Researcher: A phenylalanine ends the target chain and forms one edge of the binding site. The target is the PRC barrel domain of ribosome maturation factor RimM from Methylobacillus flagellatus: EGEYYWSDLIGLQVRNQQEVDFGQVVDVFATGANDVLVVKGDRERLVPFIGQVVLEVDTDGKTMLVDWDPEF

The starting design is a 74-residue helical minibinder: MSAHQIAEKYRDELLRLAFAADLSTRGKRKLAYEFAQGAVFKETKERNANTDTLAAKVATLLWPAYKDEKARLQ

Computed backbone of the complex, before any changes:
């Protein structure tokens, strides 16, 4: 997860384990604690790029699997 | 404390900071997110994967209010 360039993450389609579609990664920014994904679908979400949350990244398939509650 | 409780407790403080700032959209997201990280640390006194996740949830709750308040004032 710390081995991906931010450009590799832009455009990935983000879904959770219940196949809820959150939209695509449109931006990435750093904080003091972790990088954050800006995911835009019906609304913008701020998803932490950490191992507890981002479970799989498939740059070839342009998908990302997250453990994330649609309420947030 | 839940993400909703923390967001409610700290919402007015964030909005006051937002009135003082003229930031790009990226700057606003970063401000709201880092503010949420600080609020969660104040409430929990911990920094680990669970509190990182909690901070993201708090930031997500605060971001629409912050974005909508700025848009309303423009």
């Amino acid at each position: 997860e710390g081995e991906y360039y931010w450009s590799d993450l832009i455009g990935l389609q983000v879904r959770n384990q219940q196949e809820v579609d959150f939209g695509q990664v449109v931006d990435v920014f750093a904080t003091g604690a972790n990088d954050v994904l800006v995911v835009k679908g019906d609304r913008e979400r701020l998803v932490p790029f950490i191992g507890q949350v981002v479970l799989e990244v498939d740059t070839d398939g342009k998908t990302m699997l997250v453990d994330w509650d649609p309420e947030f | 404390m839940s993400a909703h409780q923390i967001a409610e407790k700290y919402r007015d403080e964030l909005l006051r900071l937002a009135f003082a700032a003229d930031l790009s959209t990226r700057g606003k997201r970063k401000l709201a997110y880092e503010f949420a990280q600080g609020a969660v640390f104040k409430e929990t006194k911990e920094r680990n994967a669970n509190t990182d996740t909690l901070a993201a949830k708090v930031a997500t709750l605060l971001w629409p209010a912050y974005k909508d308040e700025k848009a309303r004032l423009q």

Modeller: All structures and outcomes here are computed predictions, untested by experiment. Binder helix 2 lies across the target's Phe29 and Thr31, near acidic Asp27 and Glu44. Helix 3 meets the target's Gln52 and Trp68, and joins helix 1 around that terminal Phe72.

Researcher: Swaps always refer to the binder. What does Lys30Ser/Tyr33Ala/Glu34Asn do?

Modeller: It is predicted to weaken binding greatly. In the starting helix 2, Tyr33 rests against the target's Phe29, Thr31, Val36 and Leu46, Lys30 hydrogen-bonds to the Ala30 backbone, and Glu34 touches Thr31. The mutant has no reliable placement. Losing the aromatic ring is a plausible cause, though it isn't isolated.

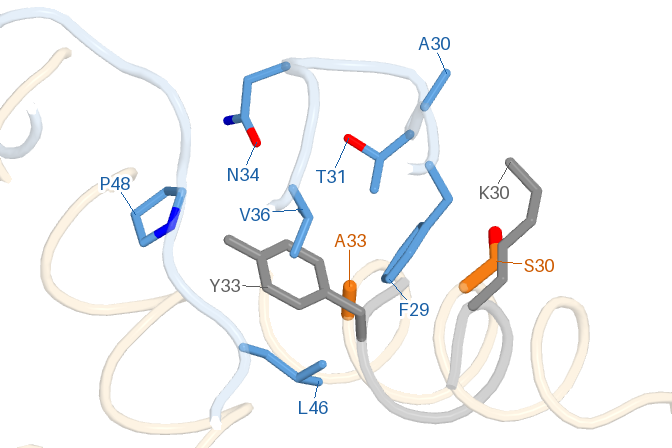
Tyr33Ala and Lys30Ser near target Phe29, Ala30 and Leu46, with old side chains gray, new ones orange and target residues blue. Only one of the repeated predictions is pictured each time, with dashes for its possible hydrogen bonds; the text counts only contacts that most of the models share.

Researcher: What about His4Leu/Asn50Glu/Ala56Gly?

Modeller: This mutant is predicted to bind much better and becomes the current lead. Position 4 loses the target's Glu71 and Phe72, and position 50 loses its hydrogen bond to Gln52. Gly56 only grazes the target's Pro48 and Trp68, where alanine nestled, while binder Thr53 gains contact with target Val53. Removing the methyl may let helix 3 settle differently, but the contacts don't readily explain the gain.

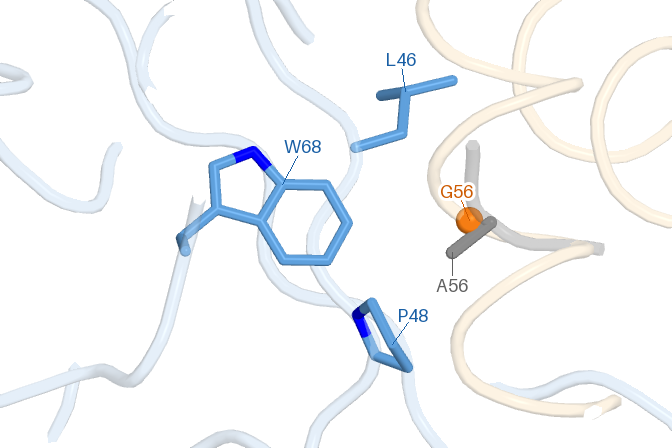
Ala56Gly beside target Leu46, Pro48 and Trp68.

Researcher: On that lead, how does Arg29Asp/Glu50Phe fare?

Modeller: It is expected to be a far weaker binder. The lead's Arg29 forms salt bridges with target Asp27 and Glu44 and lies against Phe29 and Val38, while its Glu50 just brushes Gln52. The mutant cannot be placed with confidence, but a short acid between two target acids would probably be repelled.

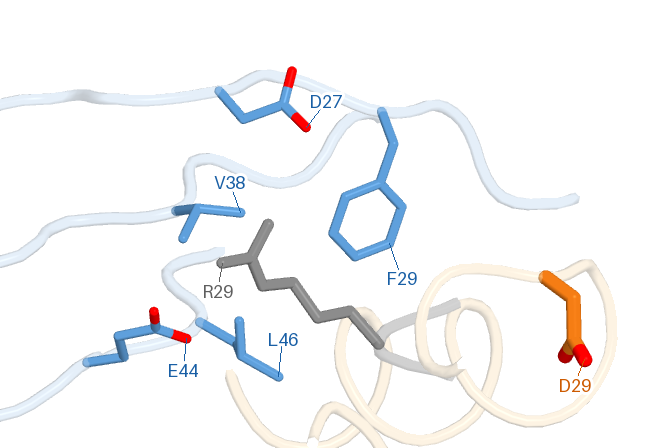
Arg29Asp, overlaid on the earlier design's pose, near target Asp27, Phe29 and Glu44.

Researcher: And Glu50Arg/Leu61Asp, both in helix 3?

Modeller: The pair is predicted to diminish binding sharply. Arg50 makes a backbone hydrogen bond with target Gln52, and binder Leu4 reaches Phe72, but Asp61 loses leucine's contact with that ring. Putting a charge in place of a hydrophobic partner for Phe72 is the likelier problem.

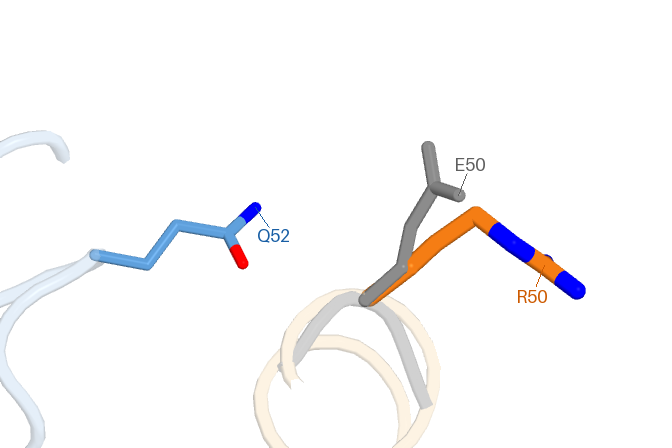
Glu50Arg beside target Gln52.

Researcher: What happens with Arg29Ala/Glu34Leu?

Modeller: It is predicted to bind much worse. Leu34 touches target Thr31 as glutamate did. Ala29 still meets target Phe29 but loses Val38 and both salt bridges, suggesting that alanine is too short to span this surface.

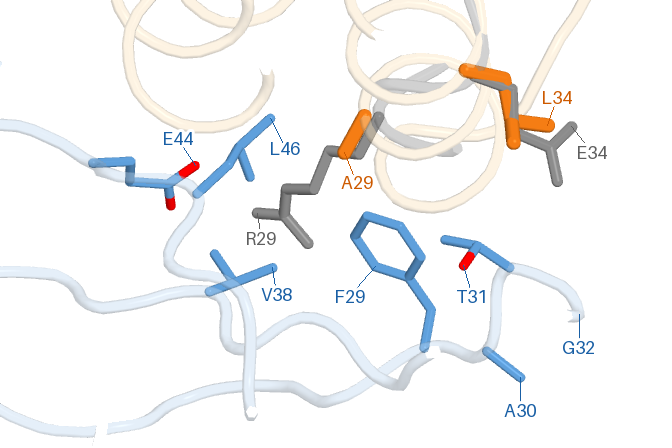
Arg29Ala and Glu34Leu near target Phe29, Thr31, Val38 and Glu44.

Researcher: How about Arg29Lys/Tyr33Gln?

Modeller: These swaps are predicted to weaken binding severely, and the mutant's placement is uncertain. Lysine retains a positive charge for the target's acids, whereas glutamine lacks the ring that covered target Phe29, Val36 and Leu46. That points tentatively to position 33.

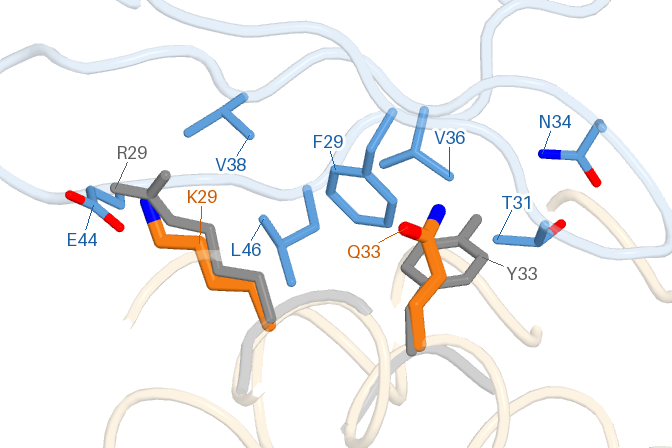
Tyr33Gln and Arg29Lys, overlaid on the earlier design's pose, near target Phe29, Val36, Glu44 and Leu46.

Researcher: What comes of Arg26Lys/Gly56Ala/Lys57Gln?

Modeller: Here we expect a much weaker binder. In the lead, Arg26 pairs with target Asp27, Gly56 skims Leu46, Pro48 and Trp68, and Lys57 lies along Trp68 and Phe72. No dependable pose emerges for the mutant. The added methyl at 56 might crowd the target, but any of the swaps could contribute.

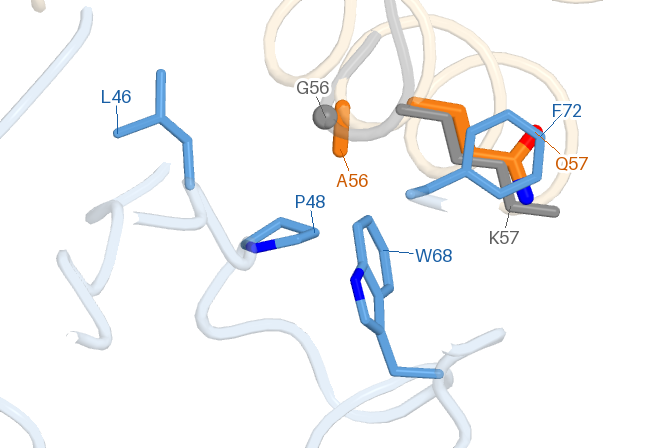
Gly56Ala and Lys57Gln near target Pro48, Trp68 and Phe72.

Researcher: And Ala3Leu/Arg29Phe/Glu50Arg?

Modeller: That combination is predicted to bind far worse. Leu3 keeps contact with target Phe72, and Arg50 has no lasting partner. The new phenylalanine meets target Phe29, Val38, Glu44 and Leu46, without arginine's salt bridges. Binder Lys30 and Gln37 lose their hydrogen bonds to Ala30 and Thr31, and Tyr33 loses Leu46, so the rigid ring may displace helix 2.

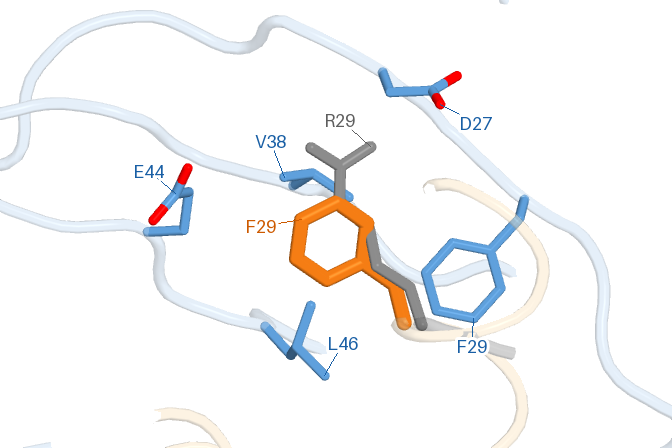
Arg29Phe among target Phe29, Val38, Glu44 and Leu46.

Researcher: What does Arg29Met/Glu50Asn do?

Modeller: It is predicted to strengthen binding and takes over as the current lead. Met29 also gives up the salt bridges and touches the same four target residues as phenylalanine, but its flexible chain may fit more easily. Binder Asn50, Thr53 and Ala49 all gain hydrogen bonds with target Gln52, the last through backbone. Either swap could account for the improvement.

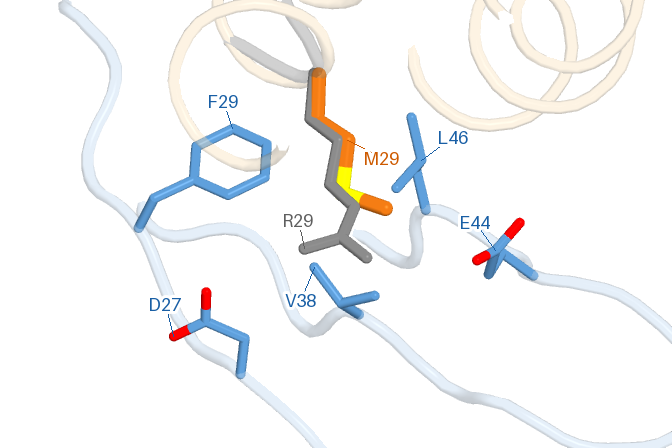
Arg29Met among target Asp27, Phe29, Val38, Glu44 and Leu46.

Researcher: From there, what about Leu4His/Pro64Gln?

Modeller: The pair is predicted to boost binding, so both swaps are carried forward. Neither old residue had a consistent target partner. His4, in helix 1, hydrogen-bonds to target Glu71 and leans on Phe72, while Gln64 only grazes Arg43. Replacing proline may also steady helix 3, and the two effects can't be separated.

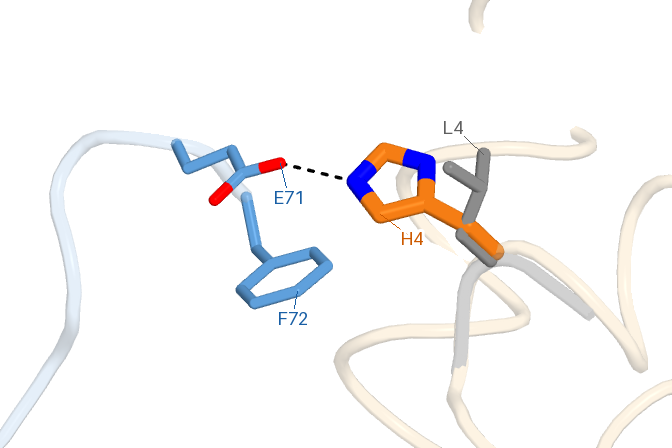
Leu4His beside target Glu71 and Phe72.

Researcher: How does Met29Lys/Lys57Met compare?

Modeller: Predicted binding is about the same, so the lead stays. Lys29 keeps methionine's contacts with target Phe29 and Val38 and adds a salt bridge to Glu44. Met57 covers target Trp68 and Phe72 as lysine did. A long, flexible chain seems to matter more than charge at both positions, which further implicates Tyr33Gln in the earlier Lys29 mutant.

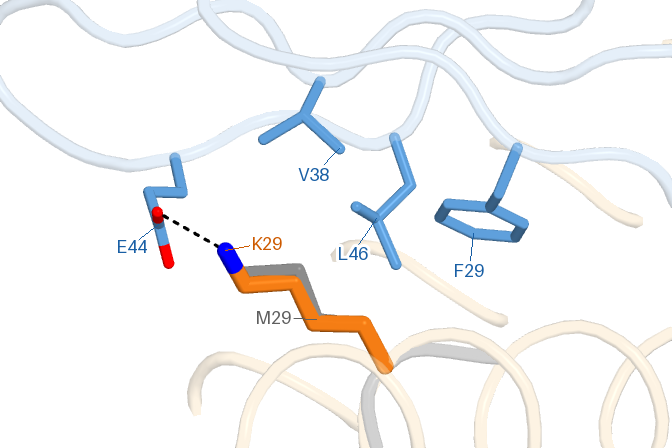
Met29Lys near target Phe29, Val38 and Glu44.

Researcher: And His4Ile/Lys30Asp/Asn50Ser?

Modeller: It is expected to bind about as well as the lead and isn't kept. Hydrogen bonds to target Glu71, Ala30 and Gln52 disappear from those positions, but Ile4 still touches Phe72 and Asp30 still touches Phe29. Binder Met29 also gains target Leu46. Nonpolar contact may offset the lost bonds.

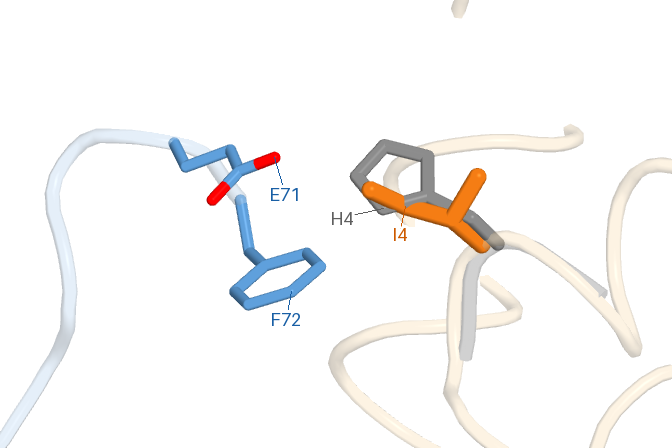
His4Ile beside target Glu71 and Phe72.

Researcher: What about Lys57Gln/Asp68Glu?

Modeller: Predicted binding hardly moves, and the lead stands. Gln57 preserves contact with target Trp68 and Phe72, and binder position 68 has no steady partner either way. Since glutamine is tolerated here, Gly56Ala or Arg26Lys more likely explains the earlier loss, though the background differs.

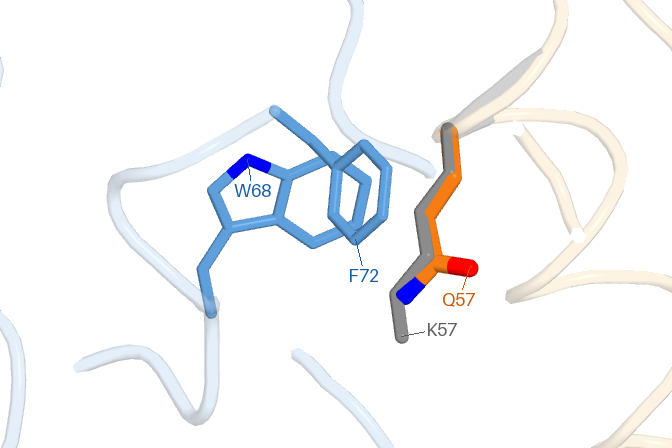
Lys57Gln against target Trp68 and Phe72.

Researcher: How does Gln37Ile/Thr53Ile fare?

Modeller: It is expected to be a comparable binder, leaving the lead in place. Ile37 trades a hydrogen bond with target Thr31 for contact with Ala33, and binder Glu34 gains a bond to the Gly32 backbone. Ile53 keeps target Val53, but the three hydrogen bonds to Gln52 vanish. The gains and losses may balance.

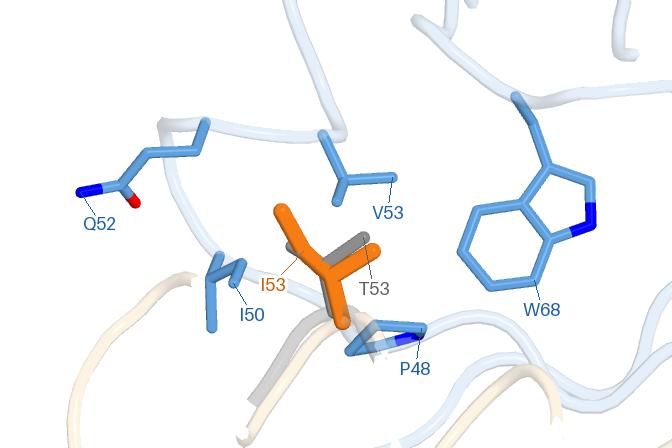
Thr53Ile near target Pro48, Gln52 and Val53.

Researcher: And Tyr33Phe/Asn50Gly?

Modeller: No clear change in binding is predicted, and the lead remains. Phe33 keeps all of tyrosine's partners and adds target Pro48, suggesting that the ring matters more than the hydroxyl. Gly50 loses asparagine's hydrogen bond to target Gln52.

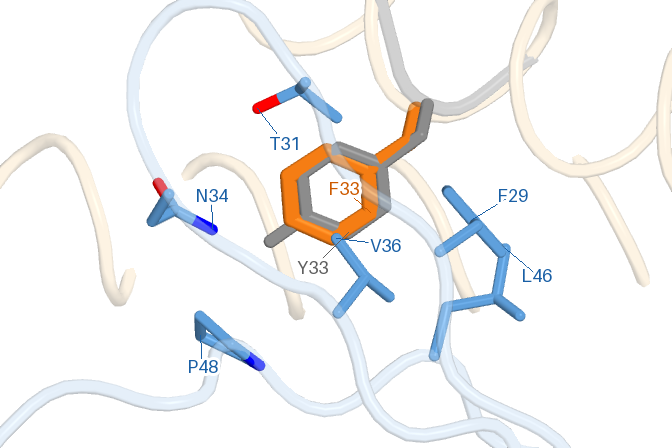
Tyr33Phe among target Phe29, Thr31, Val36, Leu46 and Pro48.

Researcher: What does Gln37Glu/Asn50Glu do?

Modeller: It is predicted to bind much like the lead and isn't adopted. Glu37, similar in shape to glutamine, still hydrogen-bonds to target Thr31. Binder positions 49 and 50 lose their bonds to Gln52, while binder Asp52 gains one to target Asn34, perhaps compensating.

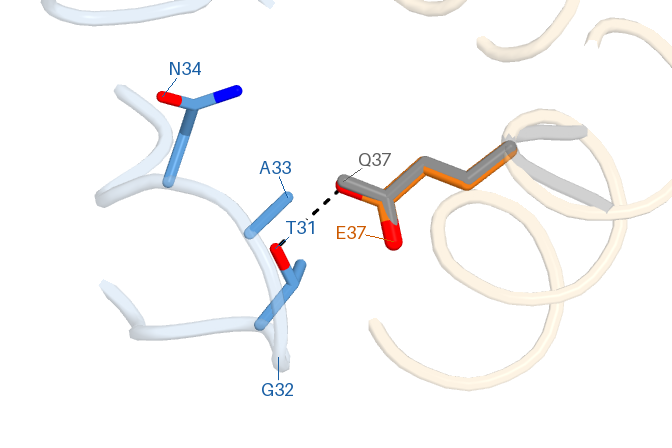
Gln37Glu beside target Thr31, Gly32, Ala33 and Asn34.

Researcher: Which design ranks highest overall?

Modeller: The lead that comes from Leu4His/Pro64Gln. It differs from the start by Arg29Met/Ala56Gly/Pro64Gln and is predicted to bind far better, with a confidently modelled interface: MSAHQIAEKYRDELLRLAFAADLSTRGKMKLAYEFAQGAVFKETKERNANTDTLAGKVATLLWQAYKDEKARLQ

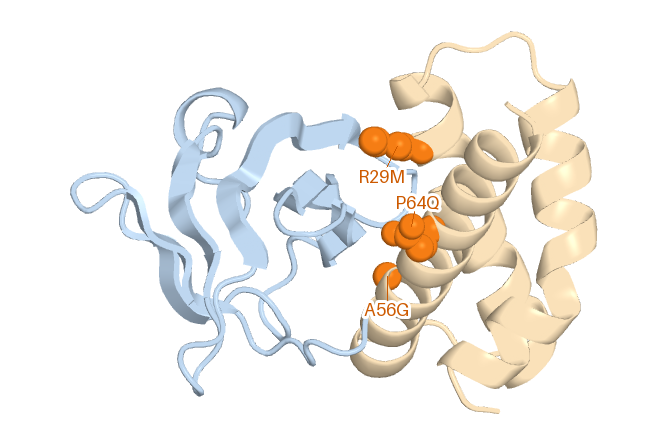
The whole final complex, with the target pale blue, the binder pale orange, and Arg29Met, Ala56Gly and Pro64Gln as orange spheres.

Researcher: So what does this target want from a binder?

Modeller: Every mutant combines swaps, so each preference is an inference. On helix 2, the predictions favor tyrosine or phenylalanine at 33, covering target Phe29, Val36 and Leu46. Beside it, they favor a long, flexible chain at 29, such as methionine or lysine, reaching target Phe29 and Val38.

On helix 3, they favor glycine at 56, facing target Pro48 and Trp68, and leucine at 61 against Phe72. Lysine, methionine or glutamine can serve at 57. Histidine at 4 together with glutamine at 64 is also favored, while the hydrogen bonds from binder positions 30, 37, 50 and 53 appear replaceable.

The predictions argue against removing the ring at 33, placing aspartate, alanine or phenylalanine at 29, or putting an acid at 61 beside the target's terminal phenylalanine.